# Reading the interface of a minibinder against YbaK

The starting design is a 73-residue minibinder that sets three helices and a short strand against Cys-tRNA(Pro)/Cys-tRNA(Cys) deacylase YbaK from Actinomycetes. All structures and outcomes here are computed rather than measured, with each edit's effect inferred from how a prediction rates the interface.

Target sequence: MYVDTDPRWADTAVFVEHYGRELLERSANCVVVAGRRGGETTLAACVVLSTARVDVNGVVRRQLGARKASFASMDTATGETGMEYGGITPLGLPADWPLLVDPAVVDLPYVLVGSGRRRGKLLVPGKAFAELPGAVVLKGLGVA

Starting binder sequence: MEEKELLLESAKAQYEDAKEKGDKVAMKLIKKNYKKLKKSKKKKFLSKRQLDQFKKLKKKYGSFYVVFDYDNN

Computed backbone of the complex, before any changes:
Amino acid sequence: MYVDTDPRWADTAVFVEHYGRELLERSANCVVVAGRRGGETTLAACVVLSTARVDVNGVVRRQLGARKASFASMDTATGETGMEYGGITPLGLPADWPLLVDPAVVDLPYVLVGSGRRRGKLLVPGKAFAELPGAVVLKGLGVA
Amino acid sequence: MEEKELLLESAKAQYEDAKEKGDKVAMKLIKKNYKKLKKSKKKKFLSKRQLDQFKKLKKKYGSFYVVFDYDNN
Repeated sequence: MYVDTDPRWADTAVFVEHYGRELLERSANCVVVAGRRGGETTLAACVVLSTARVDVNGVVRRQLGARKASFASMDTATGETGMEYGGITPLGLPADWPLLVDPAVVDLPYVLVGSGRRRGKLLVPGKAFAELPGAVVLKGLGVA
Repeated sequence: MEEKELLLESAKAQYEDAKEKGDKVAMKLIKKNYKKLKKSKKKKFLSKRQLDQFKKLKKKYGSFYVVFDYDNN
């Protein structure tokens, strides 16, 4: 494997400071949401850039056909996914869950997401999120 | 094929794709992950559902890119 020894990266402190900011801008959060209608609850996941918020009671609520929508509790999110809190990720979610993905995530060449555990990350081509089971690319999902 | 070999193959493809795109940050992350993965004695890295989804995406797109667990001992 070729090793890139670009001189601009010789200073470790400069590298971490510079690319730490860039990594933030290509990081995405995966959050579990619950839509409620007529005593029924639908669980779903939303993937948005870490710099955005999920439009839960607008876009998500309408997409799920719910009267109300909210973020799932920590216990529900971890219990239903089998993942650790803070590590929830779109790869490996229950296949019958809606997976709502913001176009900004799909448009990035590489996206950093959780691993399913408290530690570790996955670096995933943005386009791959649209191919996961139950995926729907949904305009307006993530708001600044 | 063992999961580790699958992930190593994917990392190599990911590195070449990042290099073609000029994505220096991705190249560095992939290289660090490859070195850590190659030295690891672990047999399992992804959950069963994650591995199944990874294999499907790899089949369709030729590779699926993963940077895994550089902080997990």

Binder helix 1 lies by target Tyr110, and helix 2 meets target Glu22 and Leu23. Helix 3 follows the target loop from Leu91 to Pro94 and reaches target Glu131, while the strand rests near target Leu122 and Arg117. Each step edits the binder's baseline, meaning the best design so far, and is judged against it.

## Helix 3 and its surroundings

Step 1 changes Ala11 to Leu in helix 1 and Leu46 to Met in the loop before helix 3. Ala11 has no stable target contact, and Leu46 only grazes target Arg117 and Leu122. The pair is predicted to diminish binding sharply. Neither new residue engages the target, and binder Ile30 loses its contact with target Leu123. The binder's own packing may be disturbed, but the contacts do not explain so large a loss.

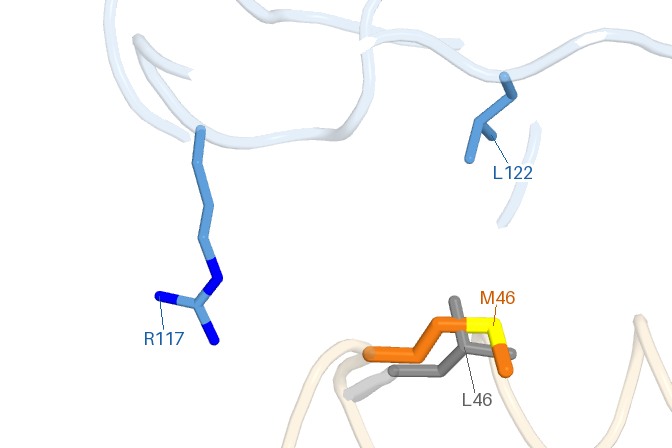
Leu46 to Met near target Arg117 and Leu122, with the old side chain gray, the new one orange and target residues blue. Only one of the repeated predictions is pictured each time, with dashes for its possible hydrogen bonds; the text counts only contacts that most of the models share.

Step 2 edits Gln50 to Glu in helix 3. The glutamine rests against target Leu91 and hydrogen-bonds to the backbone of target Leu91 and Ser115. This edit is expected to reduce affinity greatly. Glu50 merely brushes Ser115, and new contacts around the binder's strand do not compensate. The likely reason is that an amide can donate hydrogen bonds to backbone carbonyls, whereas a similarly shaped carboxylate cannot.

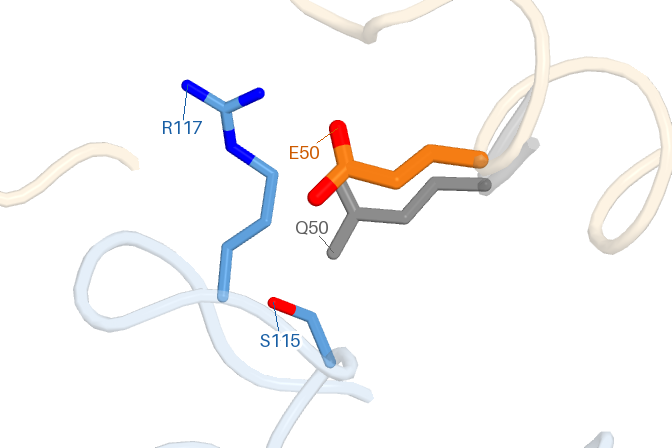
Gln50 to Glu beside target Ser115 and Arg117, with the old binder laid onto the new pose.

Step 3 combines Asp17 to Asn in helix 1 with Arg49 to Phe in helix 3. Asp17 hydrogen-bonds to target Tyr110, while Arg49 bonds to the backbone of target Thr81 and Gly92 and lies along Gly92 to Pro94. Predicted binding is much diminished. Asn17 keeps its bond, but Phe49 touches only Gly92. Losing arginine's reach and donor groups is a plausible cause, though the edits are not separated.

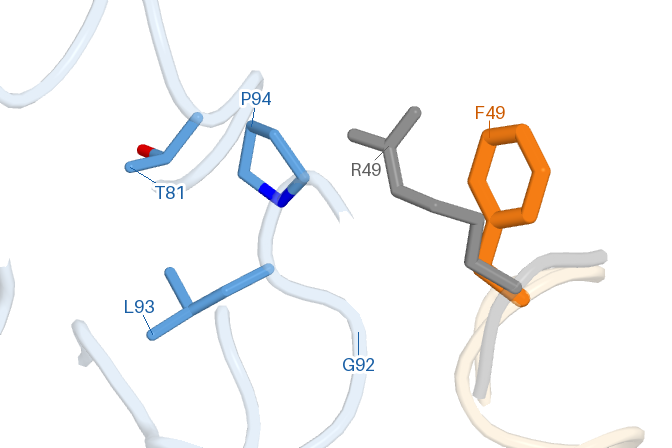
Arg49 to Phe with target Thr81, Gly92, Leu93 and Pro94.

In step 4, the edits are Asp17 to Pro, at the partner of target Tyr110, and Lys24 to Asn, at a helix 2 position with no lasting target contact. Together they are expected to reduce affinity. Neither replacement holds the target, so the bond to Tyr110 is gone. Proline also lacks a backbone NH and may distort helix 1.

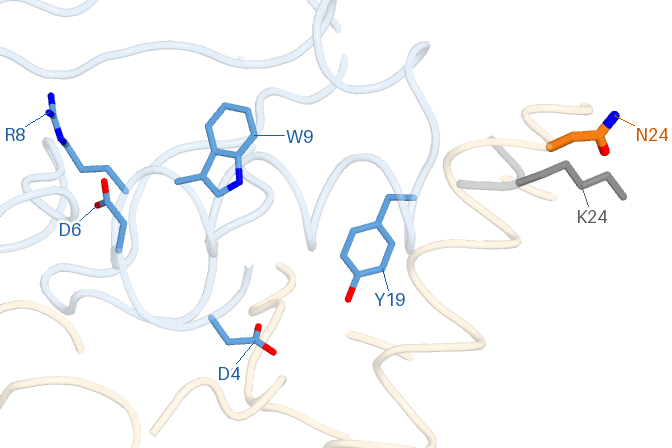
Lys24 to Asn with target Asp4, Asp6, Arg8, Trp9 and Tyr19.

Step 5 takes Phe45 to Tyr and Gln50 to Asn. The loop residue Phe45 bonds through its backbone to target Arg117, and Gln50 bridges target Leu91 and Ser115. The combination is predicted to diminish binding. The binder shifts, Tyr45 disengages, and Asn50 keeps only the Ser115 bond. Asparagine, one carbon shorter, may be unable to span both sites.

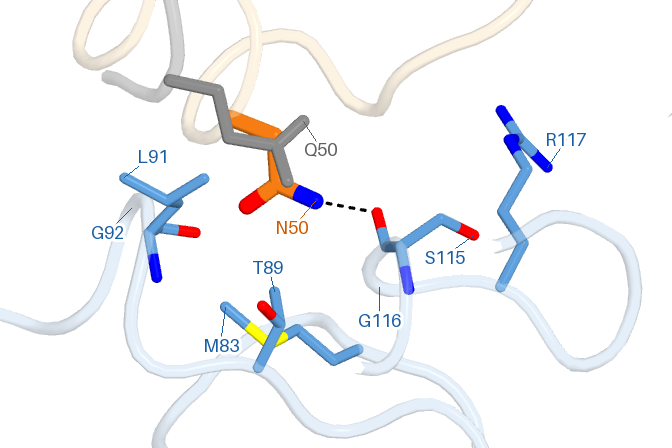
Gln50 to Asn among target residues including Leu91, Gly92, Ser115 and Arg117.

Step 6 pairs Arg49 to Tyr with Asp71 to Ala in the tail after the strand. Arg49 holds target Thr81 and the Gly92 loop, while Asp71 lightly touches target Arg119. Reduced affinity is expected. Ala71 gains a backbone hydrogen bond to Arg119, but Tyr49 only skims target Met83, Ser115 and Gly116. Again, an aromatic ring seems a poor substitute for arginine. The starting design remains the baseline.

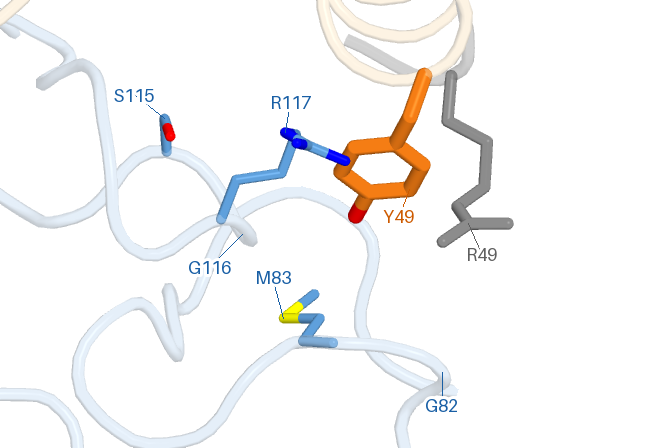
Arg49 to Tyr near target Met83, Ser115 and Gly116, with the old binder laid onto the new pose.

## Helix 2 and the ends of the strand

Step 7 changes Lys28 to Arg in helix 2 and Tyr65 to Ile just before the strand. Lys28 has no settled target partner, and Tyr65 grazes target Leu123 and Pro125. The pair is predicted to boost binding greatly, and both edits enter the baseline.

Arg28 forms a salt bridge with target Glu22, and Ile65 nestles against target Val124. The binder shifts, bringing its Ala18, Lys32 and Asn33 into hydrogen bonds with target Tyr110, His18 and Tyr19, respectively, at the cost of some helix 3 contacts. A compact aliphatic residue may suit this nonpolar patch better than tyrosine, but neither edit can take sole credit.

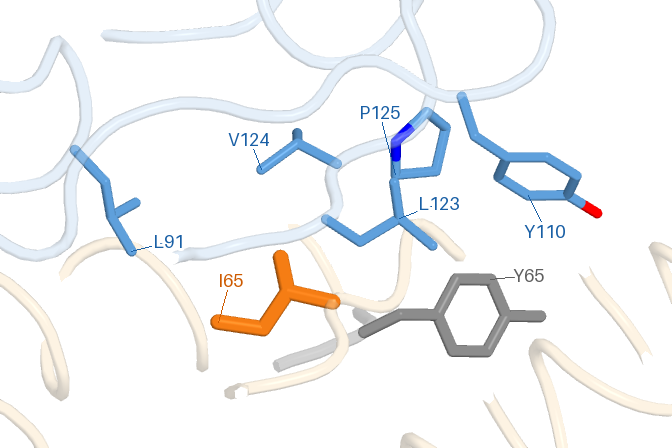
Tyr65 to Ile with target Leu91, Tyr110, Leu123, Val124 and Pro125.

Step 8 takes Lys21 to Ser in helix 1 and Arg28 to Asp. Lys21 leans on target Pro109, and Arg28 pairs with target Glu22. These edits are expected to reduce affinity substantially. Ser21 loses contact, Asp28 only brushes target Tyr19, and the helix 2 bonds to target His18 and Tyr19 gained in step 7 disappear. Repulsion between Asp28 and target Glu22 may contribute.

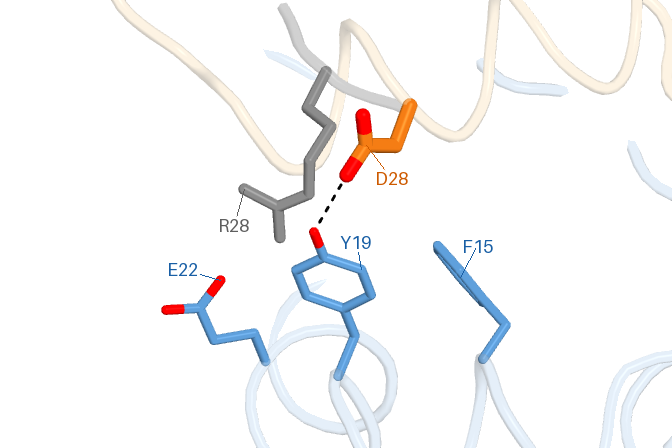
Arg28 to Asp with target Phe15, Tyr19 and Glu22.

Step 9 edits Tyr70 to Gln, just past the strand. In the baseline, the ring sits between a target helix (Asp11, Val14, Phe15 and His18) and target residues Arg119 to Lys121. Binding is predicted to diminish steeply. Gln70 makes only glancing contacts with target His18, Tyr19, Arg119 and Gly120, probably because a flexible amide cannot replace the ring's broad packing surface.

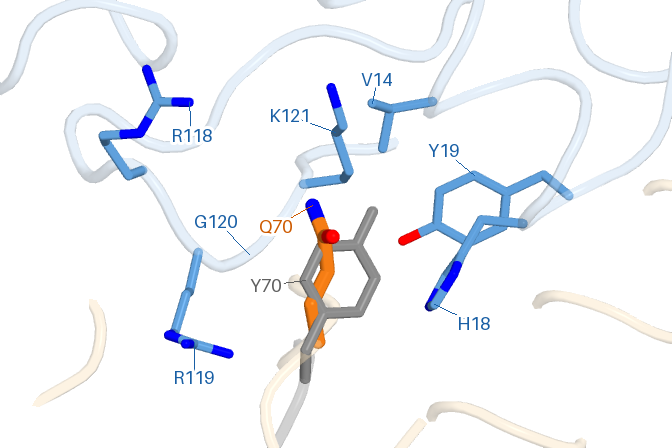
Tyr70 to Gln among target residues including Val14, His18, Arg119 and Lys121.

Step 10 changes Val25 to Lys in helix 2, where valine rests against target Glu22 and Leu23. This is expected to enhance affinity, and Lys25 joins the baseline. It keeps the Leu23 contact and adds a salt bridge to target Glu25, while binder Leu29 and Ile65 pick up target Phe15 and Leu122, respectively. Lysine likely fits because its hydrocarbon stem can pack while its charged tip reaches an acid.

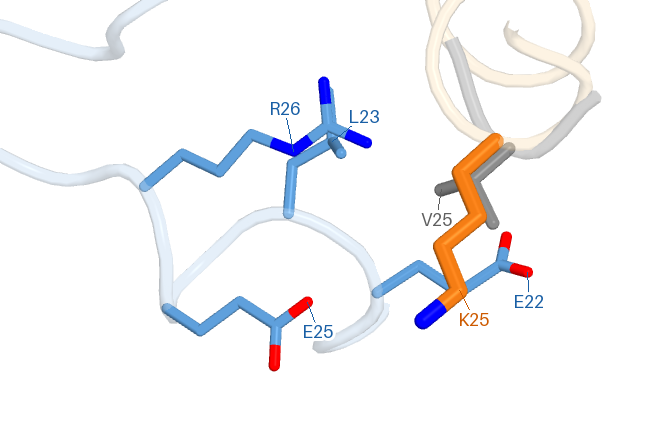
Val25 to Lys with target Glu22, Leu23, Glu25 and Arg26.

## Polar contacts along the helices

Step 11 edits Lys21 to His, at a position that now only skims target Pro109 and Tyr110. Predicted binding is essentially unchanged, so the baseline keeps lysine. His21 finds no stable partner, suggesting that these light contacts contribute little.

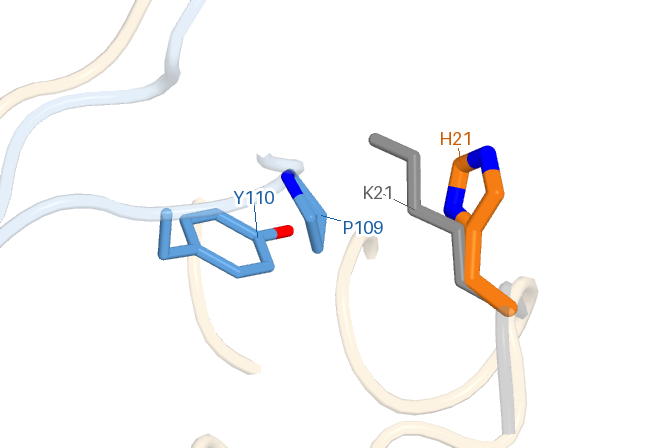
Lys21 to His near target Pro109 and Tyr110.

Step 12 takes Ser63 to Glu in the loop after helix 3, where serine hydrogen-bonds to target Glu131. A large reduction in affinity is expected. Glu63 has no lasting target contact, although binder Tyr61 now bonds to Glu131. Replacing a small hydrogen-bond donor with an acid probably introduces charge repulsion.

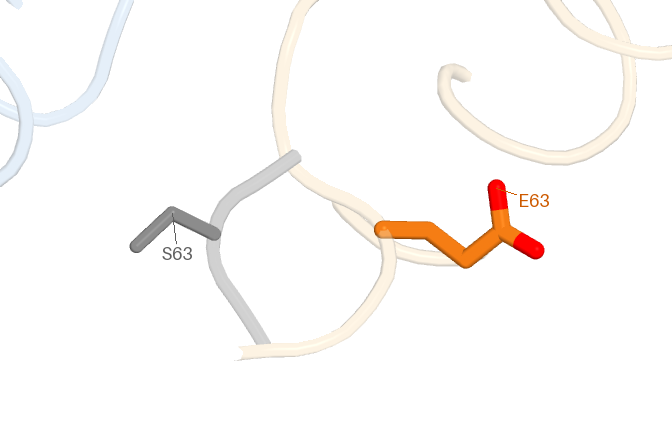
Ser63 to Glu, with the old binder laid onto the new pose and no target residue close enough to draw.

In step 13, the edit is Arg28 to His, at the salt bridge with target Glu22. Expected affinity stays about the same, and the baseline retains arginine. His28 just grazes Glu22, and binder Phe45 and Asp69 lose their links to target Arg117. The Glu22 bridge therefore looks dispensable in this baseline, a warning against crediting it for step 7.

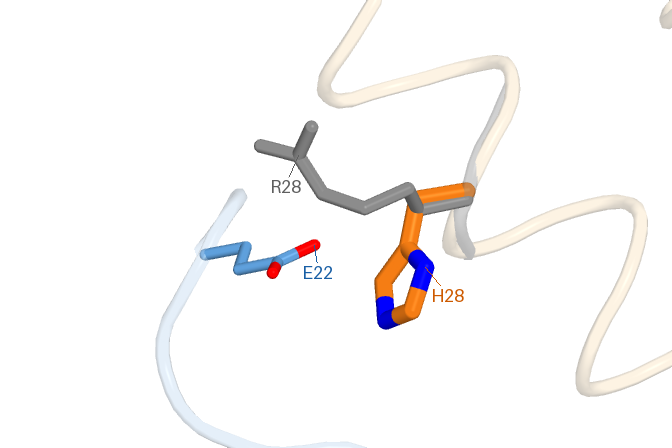
Arg28 to His beside target Glu22.

Step 14 combines Asn33 to Met in helix 2 with Arg49 to Glu. Asn33 touches and hydrogen-bonds to target Tyr19, while Arg49 lies along target Gly92 to Pro94 and bonds to the Gly92 backbone. The pair is predicted to diminish binding severely. Met33 contacts target Leu123 instead, and Glu49 retains only packing against Gly92. Both hydrogen bonds are lost, and either loss could matter.

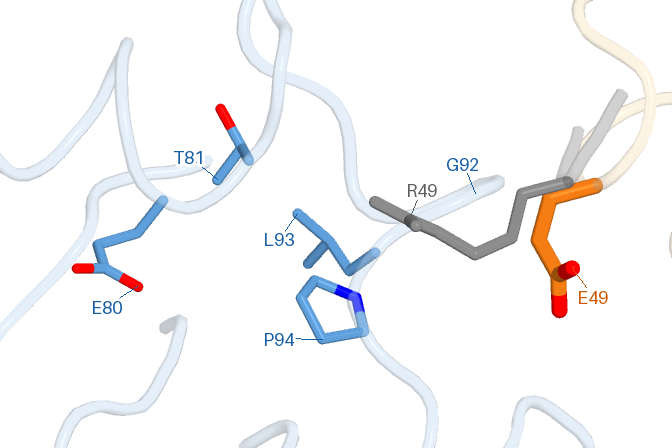
Arg49 to Glu with target Glu80, Thr81, Gly92, Leu93 and Pro94.

## The binder's loops and tail

Step 15 changes Phe45 to Asn and Asp71 to Leu. Phe45 makes its backbone bond to target Arg117, while Asp71 now pairs with target Arg118 and rests on Arg119. The edits are expected to reduce affinity markedly. Asn45 preserves the backbone bond, but Leu71 loses the salt bridge and scarcely reaches Arg119. Helix 2 loses its salt bridges too. Removing an acid beside this basic target loop is a likely cost, though the missing phenyl ring may also count.

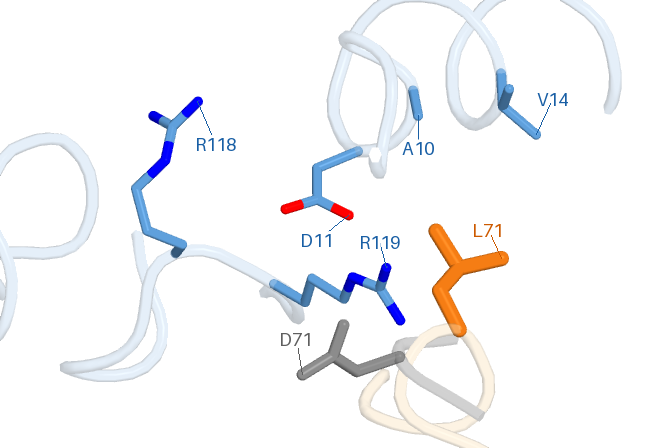
Asp71 to Leu with target Ala10, Asp11, Val14, Arg118 and Arg119.

Step 16 edits Asp23 to Gly between helices 1 and 2. The aspartate forms a salt bridge with target Arg26 and touches target Tyr110. Diminished binding is predicted. Gly23 makes neither contact, and binder Lys25 loses its bridge to target Glu25. Besides removing a charge, glycine may loosen the turn that positions helix 2.

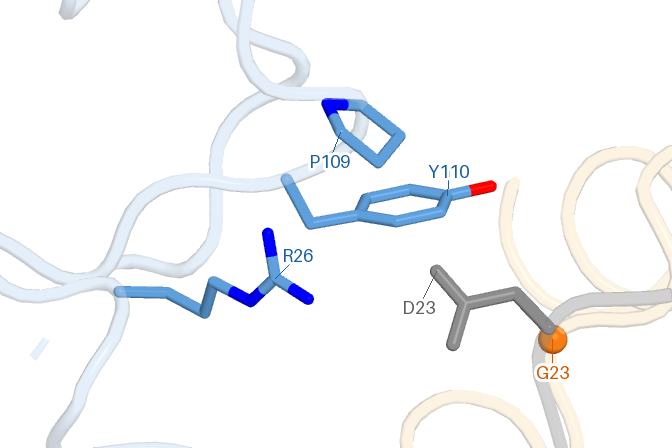
Asp23 to Gly with target Arg26, Pro109 and Tyr110.

Step 17 takes Tyr70 to Arg. The tyrosine fills its site between target Phe15 and Arg119 and now also hydrogen-bonds to target Asp11 and the Gly120 backbone. This edit is expected to reduce affinity greatly. Arg70 only brushes Arg119 and Gly120, and the helix 2 salt bridges break. As with glutamine, lost ring packing is the likely cause, perhaps compounded by the target's nearby positive charges.

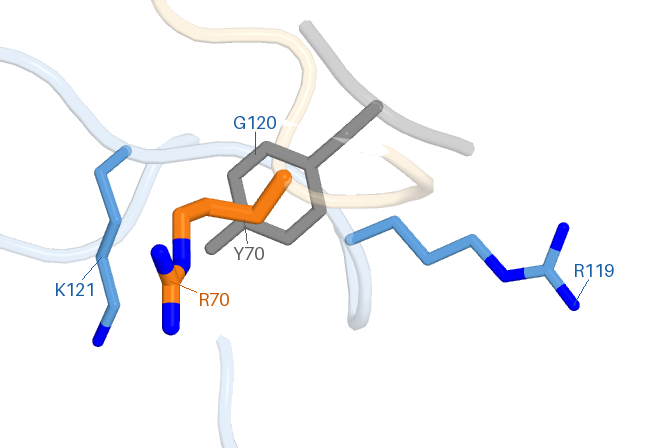
Tyr70 to Arg near target Arg119, Gly120 and Lys121, with the old binder laid onto the new pose.

## The whole interface

The best design is the step 10 baseline, carrying Val25 to Lys, Lys28 to Arg and Tyr65 to Ile. Together these are predicted to boost binding greatly over the start, and the interface is modelled with confidence.

Final binder sequence: MEEKELLLESAKAQYEDAKEKGDKKAMRLIKKNYKKLKKSKKKKFLSKRQLDQFKKLKKKYGSFIVVFDYDNN

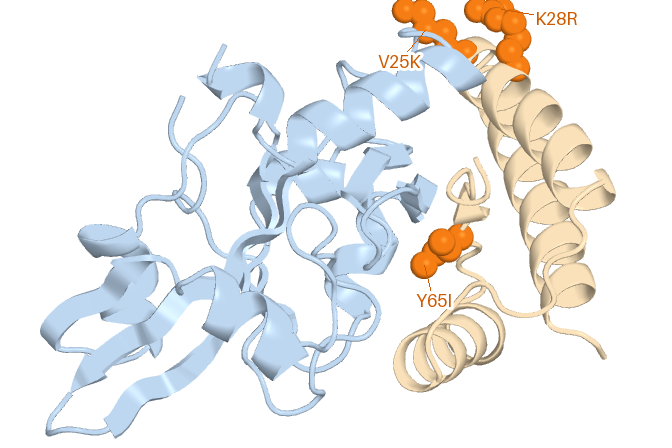
The final complex, with the target pale blue, the binder pale orange and the side chains that differ from the start as orange spheres.

The predictions favor a binder whose strand pairs with the target backbone at Lys121 and Leu123, through binder Phe68 and Val66. At one end, binder Tyr70 supplies a ring and hydroxyl that neither glutamine nor arginine replaces. At the other, the aliphatic Ile65 meets target Leu91, Leu122 and Val124, although its benefit is seen only alongside an edit at position 28. On helix 3, long hydrogen-bond donors facing the target backbone are preferred: Gln50 and, judging from paired edits, Arg49.

Around this core, the predictions favor matching local charge. Binder Lys25 faces target Glu25, binder Asp23 faces target Arg26 and, less certainly, binder Asp71 suits target Arg118. Binder position 63 favors the small donor serine beside target Glu131, while positions 21 and 28 tolerate histidine. The edits to avoid are acids at binder positions 50 and 63, glycine at 23 and removal of the ring at 70. Paired edits also argue against acids at 28 and 49, aromatic rings at 49 and proline at 17.